# Designing an antibody Fv against a helix-turn-helix domain-containing protein

The target was a helix-turn-helix domain-containing protein, possibly represented here by a single domain. Its binding site spanned helices, strands and loops, and mixed charged side chains with nonpolar ones.

Target sequence: MGTTNLNISVIDKRMLKQSEAASYTGLPIKHFKTACPVRPVELKQGTLLWDRRDIDLWIDDVKSGLVTDTRETILDRLG

Starting Fv: VH: QVQLQQSGPRLVRPSQTLSLTCAISGDSITDDDEDWNWIRQSPSRGLEWLGYTHSNSDEYNDYAVSVKSRITVNPDTSRNQFTLQLNSVTPEDTALYYCARSEGNPIPRYWGQGTLVTVSS VL: QSALTQPASVSGSPGQSITISCTGTSSDVVKLPFASWYQQHPDKAPKVLLYYTSRRASGVSSRFSGSKSGNTASLTISGLQAEDQADYHCSSTTLNGNTVFGGGTKLTVL

Residues were numbered sequentially along each chain, not by an antibody scheme. Every structure and outcome here was computed, and none was measured.

At the start, the heavy chain lay mainly against target K17 to S19, I29, K30 and K33, while the light chain followed target P37 to Q45. Each variant was built on the best design so far, called the baseline, and compared with it.

1. Heavy-chain I107K + light-chain Y52I replaced a CDR-H3 isoleucine that grazed target L48 and a CDR-L2 tyrosine that rested on target R39 and P40. Predicted affinity after these mutations was reduced, and the starting design remained the baseline. No reliable complex emerged, leaving the new contacts unknown. Removing a flat ring from arginine and proline could have been costly, as could placing a charge beside leucine.

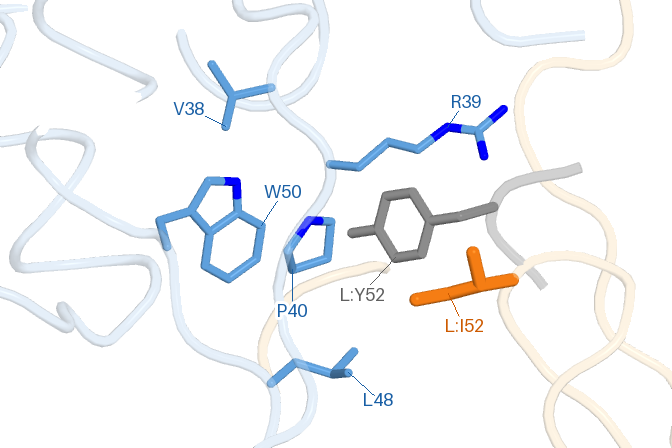
Light-chain Y52I is shown with the old side chain in gray, the new one in orange, and target V38, R39, P40, L48 and W50 in blue. Each close-up shows one of several predicted models, with close polar atoms joined by dashes; the text follows the consensus of the predictions, so the two can differ.

2. In heavy-chain G104K + light-chain T53S, the CDR-H3 glycine had lightly touched target Q18, L48 and W50, whereas the CDR-L2 threonine had no regular partner. For binding, the pair was predicted to be detrimental, and it was dropped. The Fv could not be placed with confidence. A long lysine may not have fitted where glycine had approached the target, although it was not tested alone.

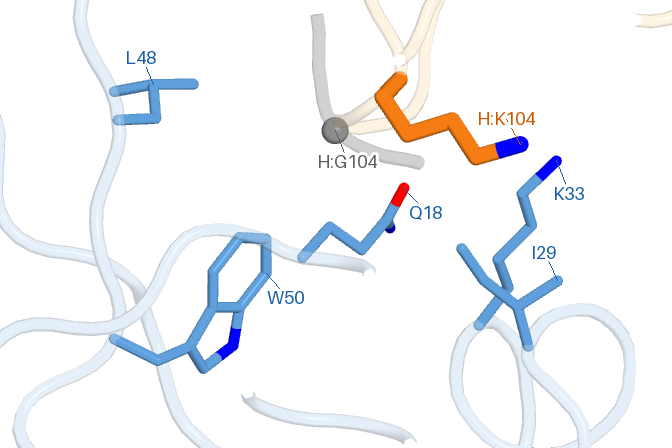
Heavy-chain G104K is shown beside target Q18, I29, K33, L48 and W50.

3. Light-chain F34H + S54D changed a CDR-L1 phenylalanine lying against target P37 and R39 and a CDR-L2 serine hydrogen-bonded to that arginine. The resulting Fv was modelled as binding about as tightly as the baseline, which was retained. The aspartate formed a salt bridge with target R39, and light-chain Y51 gained contact with target L48, but the histidine only brushed target K33. The gains plausibly offset the lost aromatic packing.

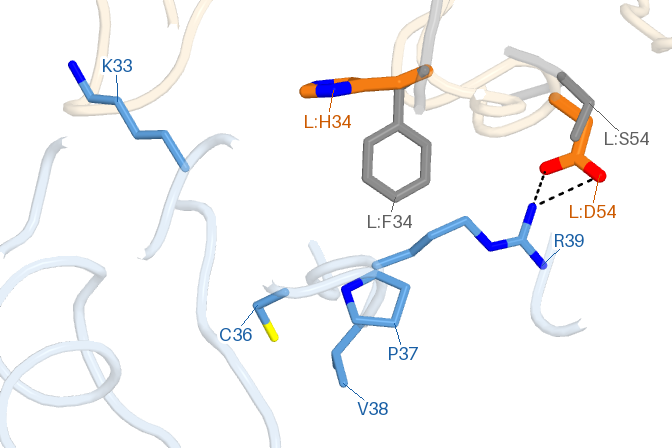
Light-chain F34H + S54D is shown with target K33 and C36 to R39.

4. Light-chain P33Y + R55Y replaced a CDR-L1 proline with no lasting contact and a CDR-L2 arginine hydrogen-bonded to the backbone of target P40. Tighter binding was computed, and this variant became the baseline. In a shifted pose, light-chain Y33 lay against target P37 and hydrogen-bonded to its backbone, while light-chain Y55 rested on target R39. Light-chain F34 lost its packing on both residues. Tyrosine rings offer broad surfaces to proline and arginine, and removing a positive charge near target R39 may also have helped.

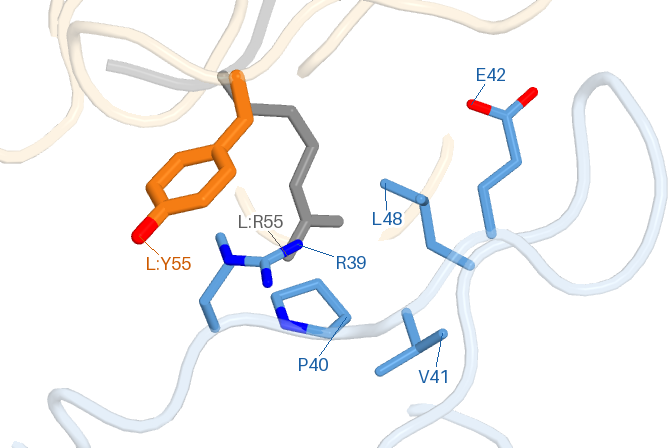
Light-chain R55Y is shown against target R39 to E42 and L48.

5. Light-chain S27N + Y52K altered a CDR-L1 serine without a steady partner and the tyrosine covering target R39 and P40. With these mutations, the Fv was expected to bind far worse, so the baseline stood. There was no dependable pose to inspect. Lysine removed the ring and would have brought positive charge near target R39, a likelier cause than the mild change at the serine.

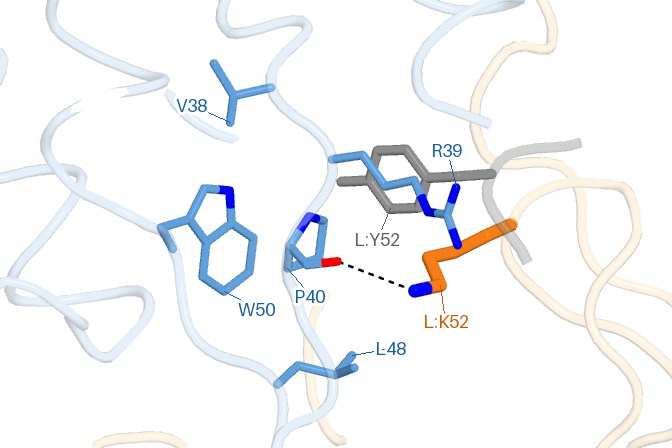
Light-chain Y52K is shown near target V38, R39, P40, L48 and W50.

6. Heavy-chain D35E + N105D changed two neighbours of target K33: a CDR-H1 aspartate salt-bridged to it and a CDR-H3 asparagine packed against it. Predicted affinity was greatly improved, and both mutations entered the baseline. The glutamate kept the salt bridge, and the new aspartate lay against target L48. The pose moved, bringing heavy-chain P106 onto target K33 and light-chain F34 onto target P37 and V38, while heavy-chain R109 lost its salt bridge to target E42. Longer reach and extra negative charge probably suited this lysine-bearing surface, but their contributions were not separated.

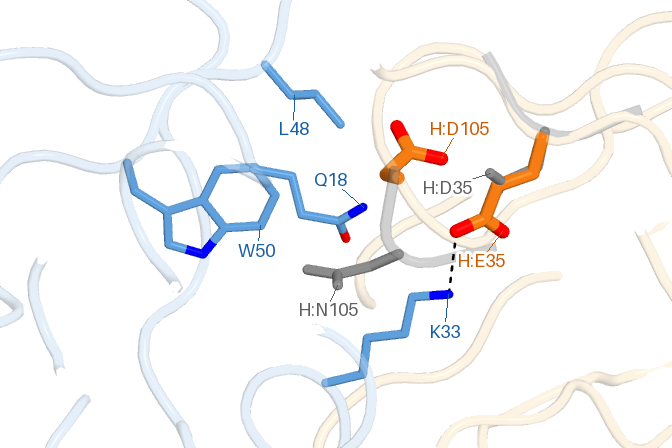
Heavy-chain D35E + N105D is shown with target Q18, K33, L48 and W50, with the old binder overlaid on the new pose.

7. Light-chain Y51H + L95G replaced a framework tyrosine, which hydrogen-bonded to target E42 and packed against it and target L48, and a CDR-L3 leucine that skimmed target T34. The combination was predicted to be strongly detrimental to binding and was discarded. The glycine still skimmed target T34, but the histidine held no steady contact, and the shifted pose cost light-chain F34 its packing on target V38 and R39. The smaller, more polar ring probably could not span the same surface as tyrosine.

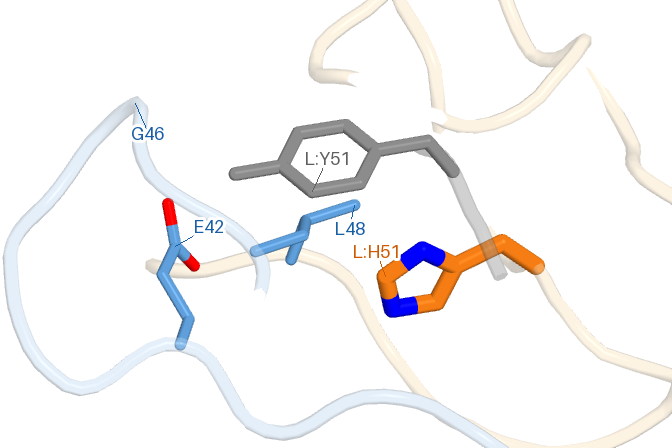
Light-chain Y51H is shown beside target E42, G46 and L48.

8. Heavy-chain D33N + Y52R altered a CDR-H1 aspartate that touched target K17 and hydrogen-bonded to target S19, and a CDR-H2 tyrosine hydrogen-bonded to target K33. The result was a looser predicted binder than the baseline and was not kept. The asparagine only grazed target K17, the arginine found no stable partner, and heavy-chain D105 left target L48. Both mutations made the Fv more positive near target lysines, which was probably unfavorable.

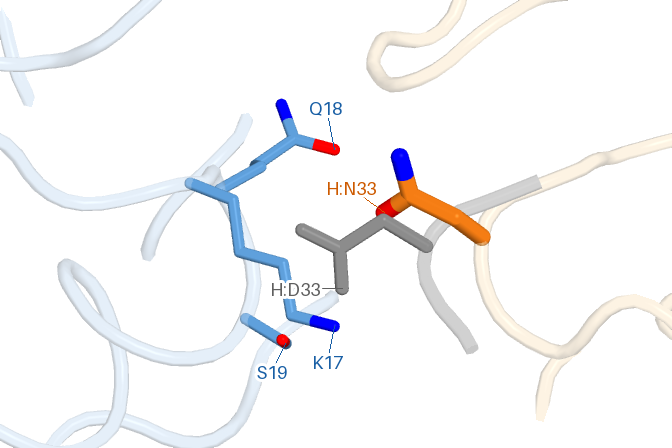
Heavy-chain D33N is shown with target K17, Q18 and S19.

9. Light-chain Y33D + Y51S + S58T replaced, respectively, the tyrosine on target P37 and R71, the tyrosine on target E42 and L48, and a CDR-L2 serine against target Q45. Much weaker binding was computed, leaving the baseline unchanged. In the altered pose, the aspartate and threonine barely reached target P37 and E42, respectively, and the new serine made no consistent contact. Short polar side chains probably could not replace the packing of the rings.

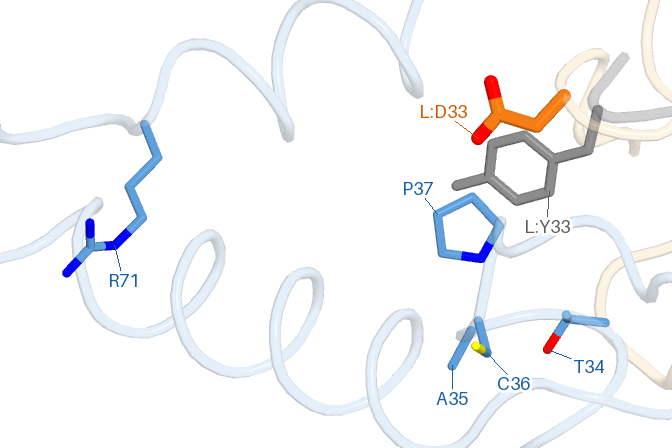
Light-chain Y33D is shown near target T34 to P37 and R71.

10. Light-chain Y52L + Y55L exchanged two CDR-L2 tyrosines that together covered target R39, P40, E42 and L48 and made hydrogen bonds to the arginine and the proline backbone. With leucines there, the Fv was predicted to bind far worse, and the variant was set aside. Its placement was too uncertain to assign contacts. Leucine is nonpolar but lacks a flat face and a hydroxyl, which suggested that hydrophobicity alone was insufficient here.

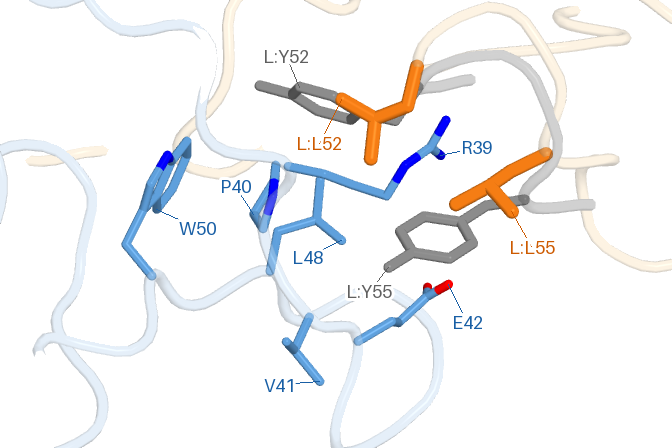
Light-chain Y52L + Y55L is shown against target R39 to E42, L48 and W50.

11. Light-chain T93Y + T94S + T99L changed three CDR-L3 threonines, the first two at the edge of target T34 and the third without a regular contact. Modelled affinity was improved, and all three mutations were carried forward. The tyrosine packed against target K33, while the serine remained marginal and the leucine unengaged. Heavy-chain D33 and E35 gained hydrogen bonds to target Q18, and heavy-chain H54 met target I29. A ring against the lysine's hydrocarbon stem was a plausible contributor, though the other mutations could have helped shape the loop.

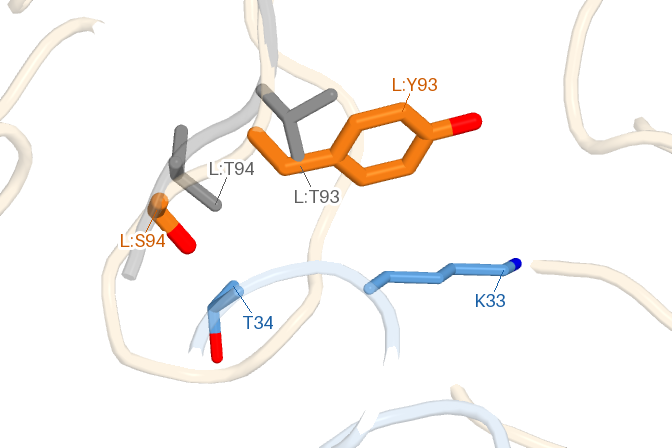
Light-chain T93Y + T94S is shown beside target K33 and T34.

12. Heavy-chain E35V + R109Q replaced the glutamate bonded to target Q18 and K33 and a CDR-H3 arginine that by then only brushed target G46 and L48. For predicted binding, this was highly detrimental, and the baseline was kept. Neither new residue held a contact, and heavy-chain H54 and D105 came away from target I29 and L48. Valine could supply neither the salt bridge nor the side-chain hydrogen bond, probably the larger loss.

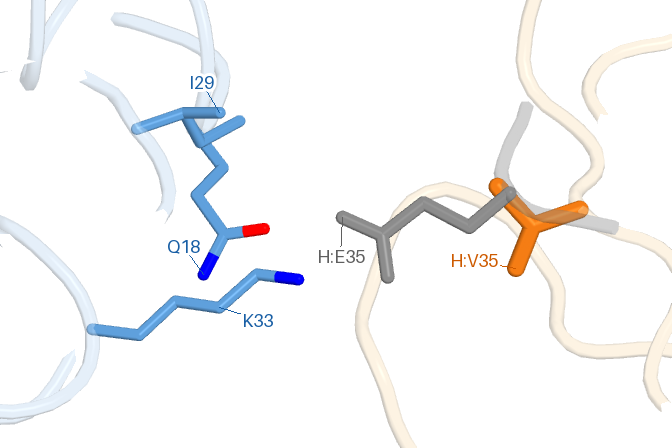
Heavy-chain E35V is shown with target Q18, I29 and K33.

13. Heavy-chain E59D + light-chain K31I + light-chain Y52R altered a CDR-H2 glutamate against target P28 and K30, a CDR-L1 lysine grazing target T68, and the tyrosine on target R39, P40 and L48. This variant was modelled as a far looser binder than the baseline and was rejected. No trustworthy pose was found. The new arginine may have repelled target R39, and the shortened acid may have lost reach.

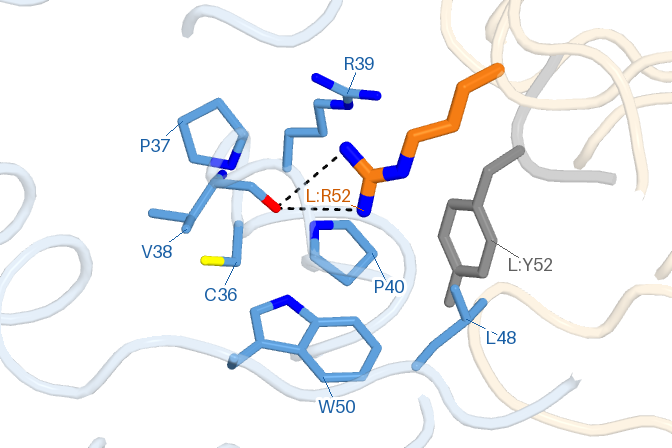
Light-chain Y52R is shown near target C36 to P40, L48 and W50.

14. Heavy-chain N56H + light-chain Y52M changed a CDR-H2 asparagine in slight contact with target S19, together with the same tyrosine on target R39, P40 and L48. Computed binding was much weaker, and neither mutation was adopted. The complex could not be modelled reliably. Methionine added no charge, so repulsion seemed an incomplete explanation for the results at this position, and loss of the ring fitted them better.

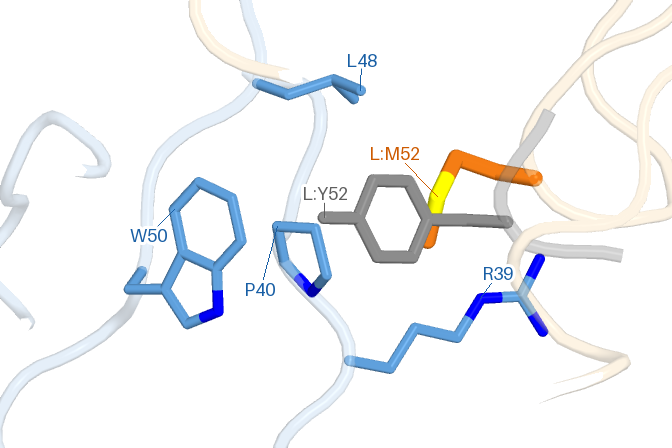
Light-chain Y52M is shown beside target R39, P40, L48 and W50.

15. Heavy-chain Y52T + N56F + D105G replaced a tyrosine loosely touching target I29, K30 and K33, the asparagine near target S19, and the aspartate against target L48. So mutated, the Fv was expected to bind far worse, and the baseline stayed. Neither threonine nor phenylalanine engaged the target. The glycine backbone hydrogen-bonded to target Q18, but the pose changed and heavy-chain P106 lost its packing on target Q18 and K33. A more flexible, less acidic CDR-H3 may have been partly responsible.

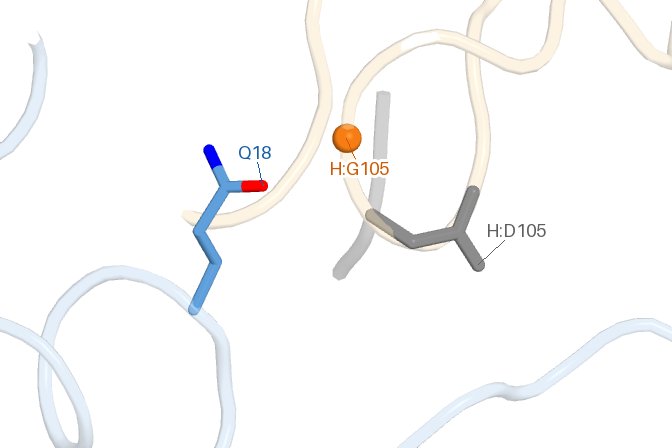
Heavy-chain D105G is shown with target Q18, with the old binder overlaid on the new pose.

16. Heavy-chain P108F + R109E changed a CDR-H3 proline with no persistent contact and the arginine at the fringe of target G46 and L48. Predicted affinity was essentially unchanged, and the baseline was not replaced. Neither new side chain settled on the target. As the pose shifted, heavy-chain D33 gained a salt bridge to target K17, while hydrogen bonds to target Q18 and S19 were lost. Tolerance of a charge reversal suggested that this end of the loop contributed little directly.

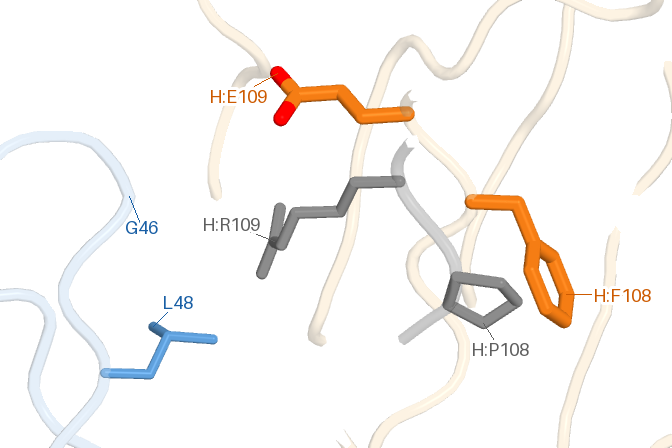
Heavy-chain P108F + R109E is shown near target G46 and L48.

17. Heavy-chain D32N + light-chain Y52T replaced a CDR-H1 aspartate just touching target K17 and the tyrosine over target R39, P40 and L48. The pair was computed to be very detrimental to binding and was not retained. The asparagine had no steady partner. In a shifted pose, the threonine packed against target R39 and P40 and made a backbone hydrogen bond to the arginine, but missed target L48. Its smaller surface, perhaps compounded by the lost charge near target K17, was a likely cause.

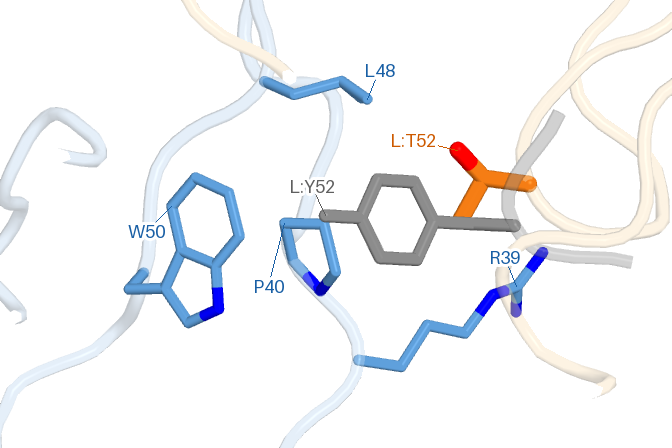
Light-chain Y52T is shown against target R39, P40, L48 and W50.

The best design overall was variant 11, carrying heavy-chain D35E + N105D and light-chain P33Y + R55Y + T93Y + T94S + T99L. It was predicted to bind far better than the starting Fv, and its interface was modelled with confidence.

Final Fv: VH: QVQLQQSGPRLVRPSQTLSLTCAISGDSITDDDEEWNWIRQSPSRGLEWLGYTHSNSDEYNDYAVSVKSRITVNPDTSRNQFTLQLNSVTPEDTALYYCARSEGDPIPRYWGQGTLVTVSS VL: QSALTQPASVSGSPGQSITISCTGTSSDVVKLYFASWYQQHPDKAPKVLLYYTSYRASGVSSRFSGSKSGNTASLTISGLQAEDQADYHCSSYSLNGNLVFGGGTKLTVL

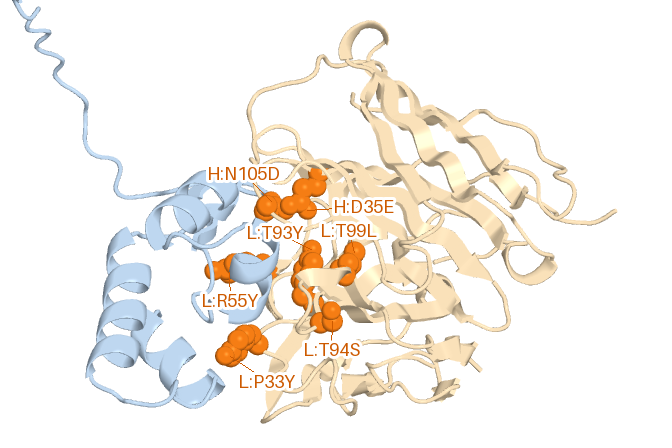
The final complex is shown with the target in pale blue, the binder in pale orange, and side chains that differ from the start as orange spheres.

Over target P37 to L48, the predictions favored aromatic side chains: light-chain Y33 and F34 at target P37, light-chain Y51 at target E42 and L48, and light-chain Y52 and Y55 around target R39, P40 and L48. Every variant that replaced light-chain Y52 lost predicted affinity, whether the substitute was nonpolar, polar or basic, although each also carried another mutation. Light-chain F34 appeared more replaceable, at least alongside a new salt bridge to target R39.

Around target K17, K30 and K33, the predictions favored acidic side chains supported by packing. Heavy-chain D33 engaged target K17 to S19, heavy-chain E35 linked target Q18 and K33, and heavy-chain E59 and D62 lay against target K30. Heavy-chain P106 and light-chain Y93 flanked target K33, with heavy-chain D105 nearby on target L48.

The changes to avoid, judging from these combined mutations, were shrinking the light-chain interface tyrosines, removing the acids that faced target lysines, and introducing lysine or arginine into the contact surface. Heavy-chain positions 108 and 109 tolerated very different side chains, though with no predicted gain.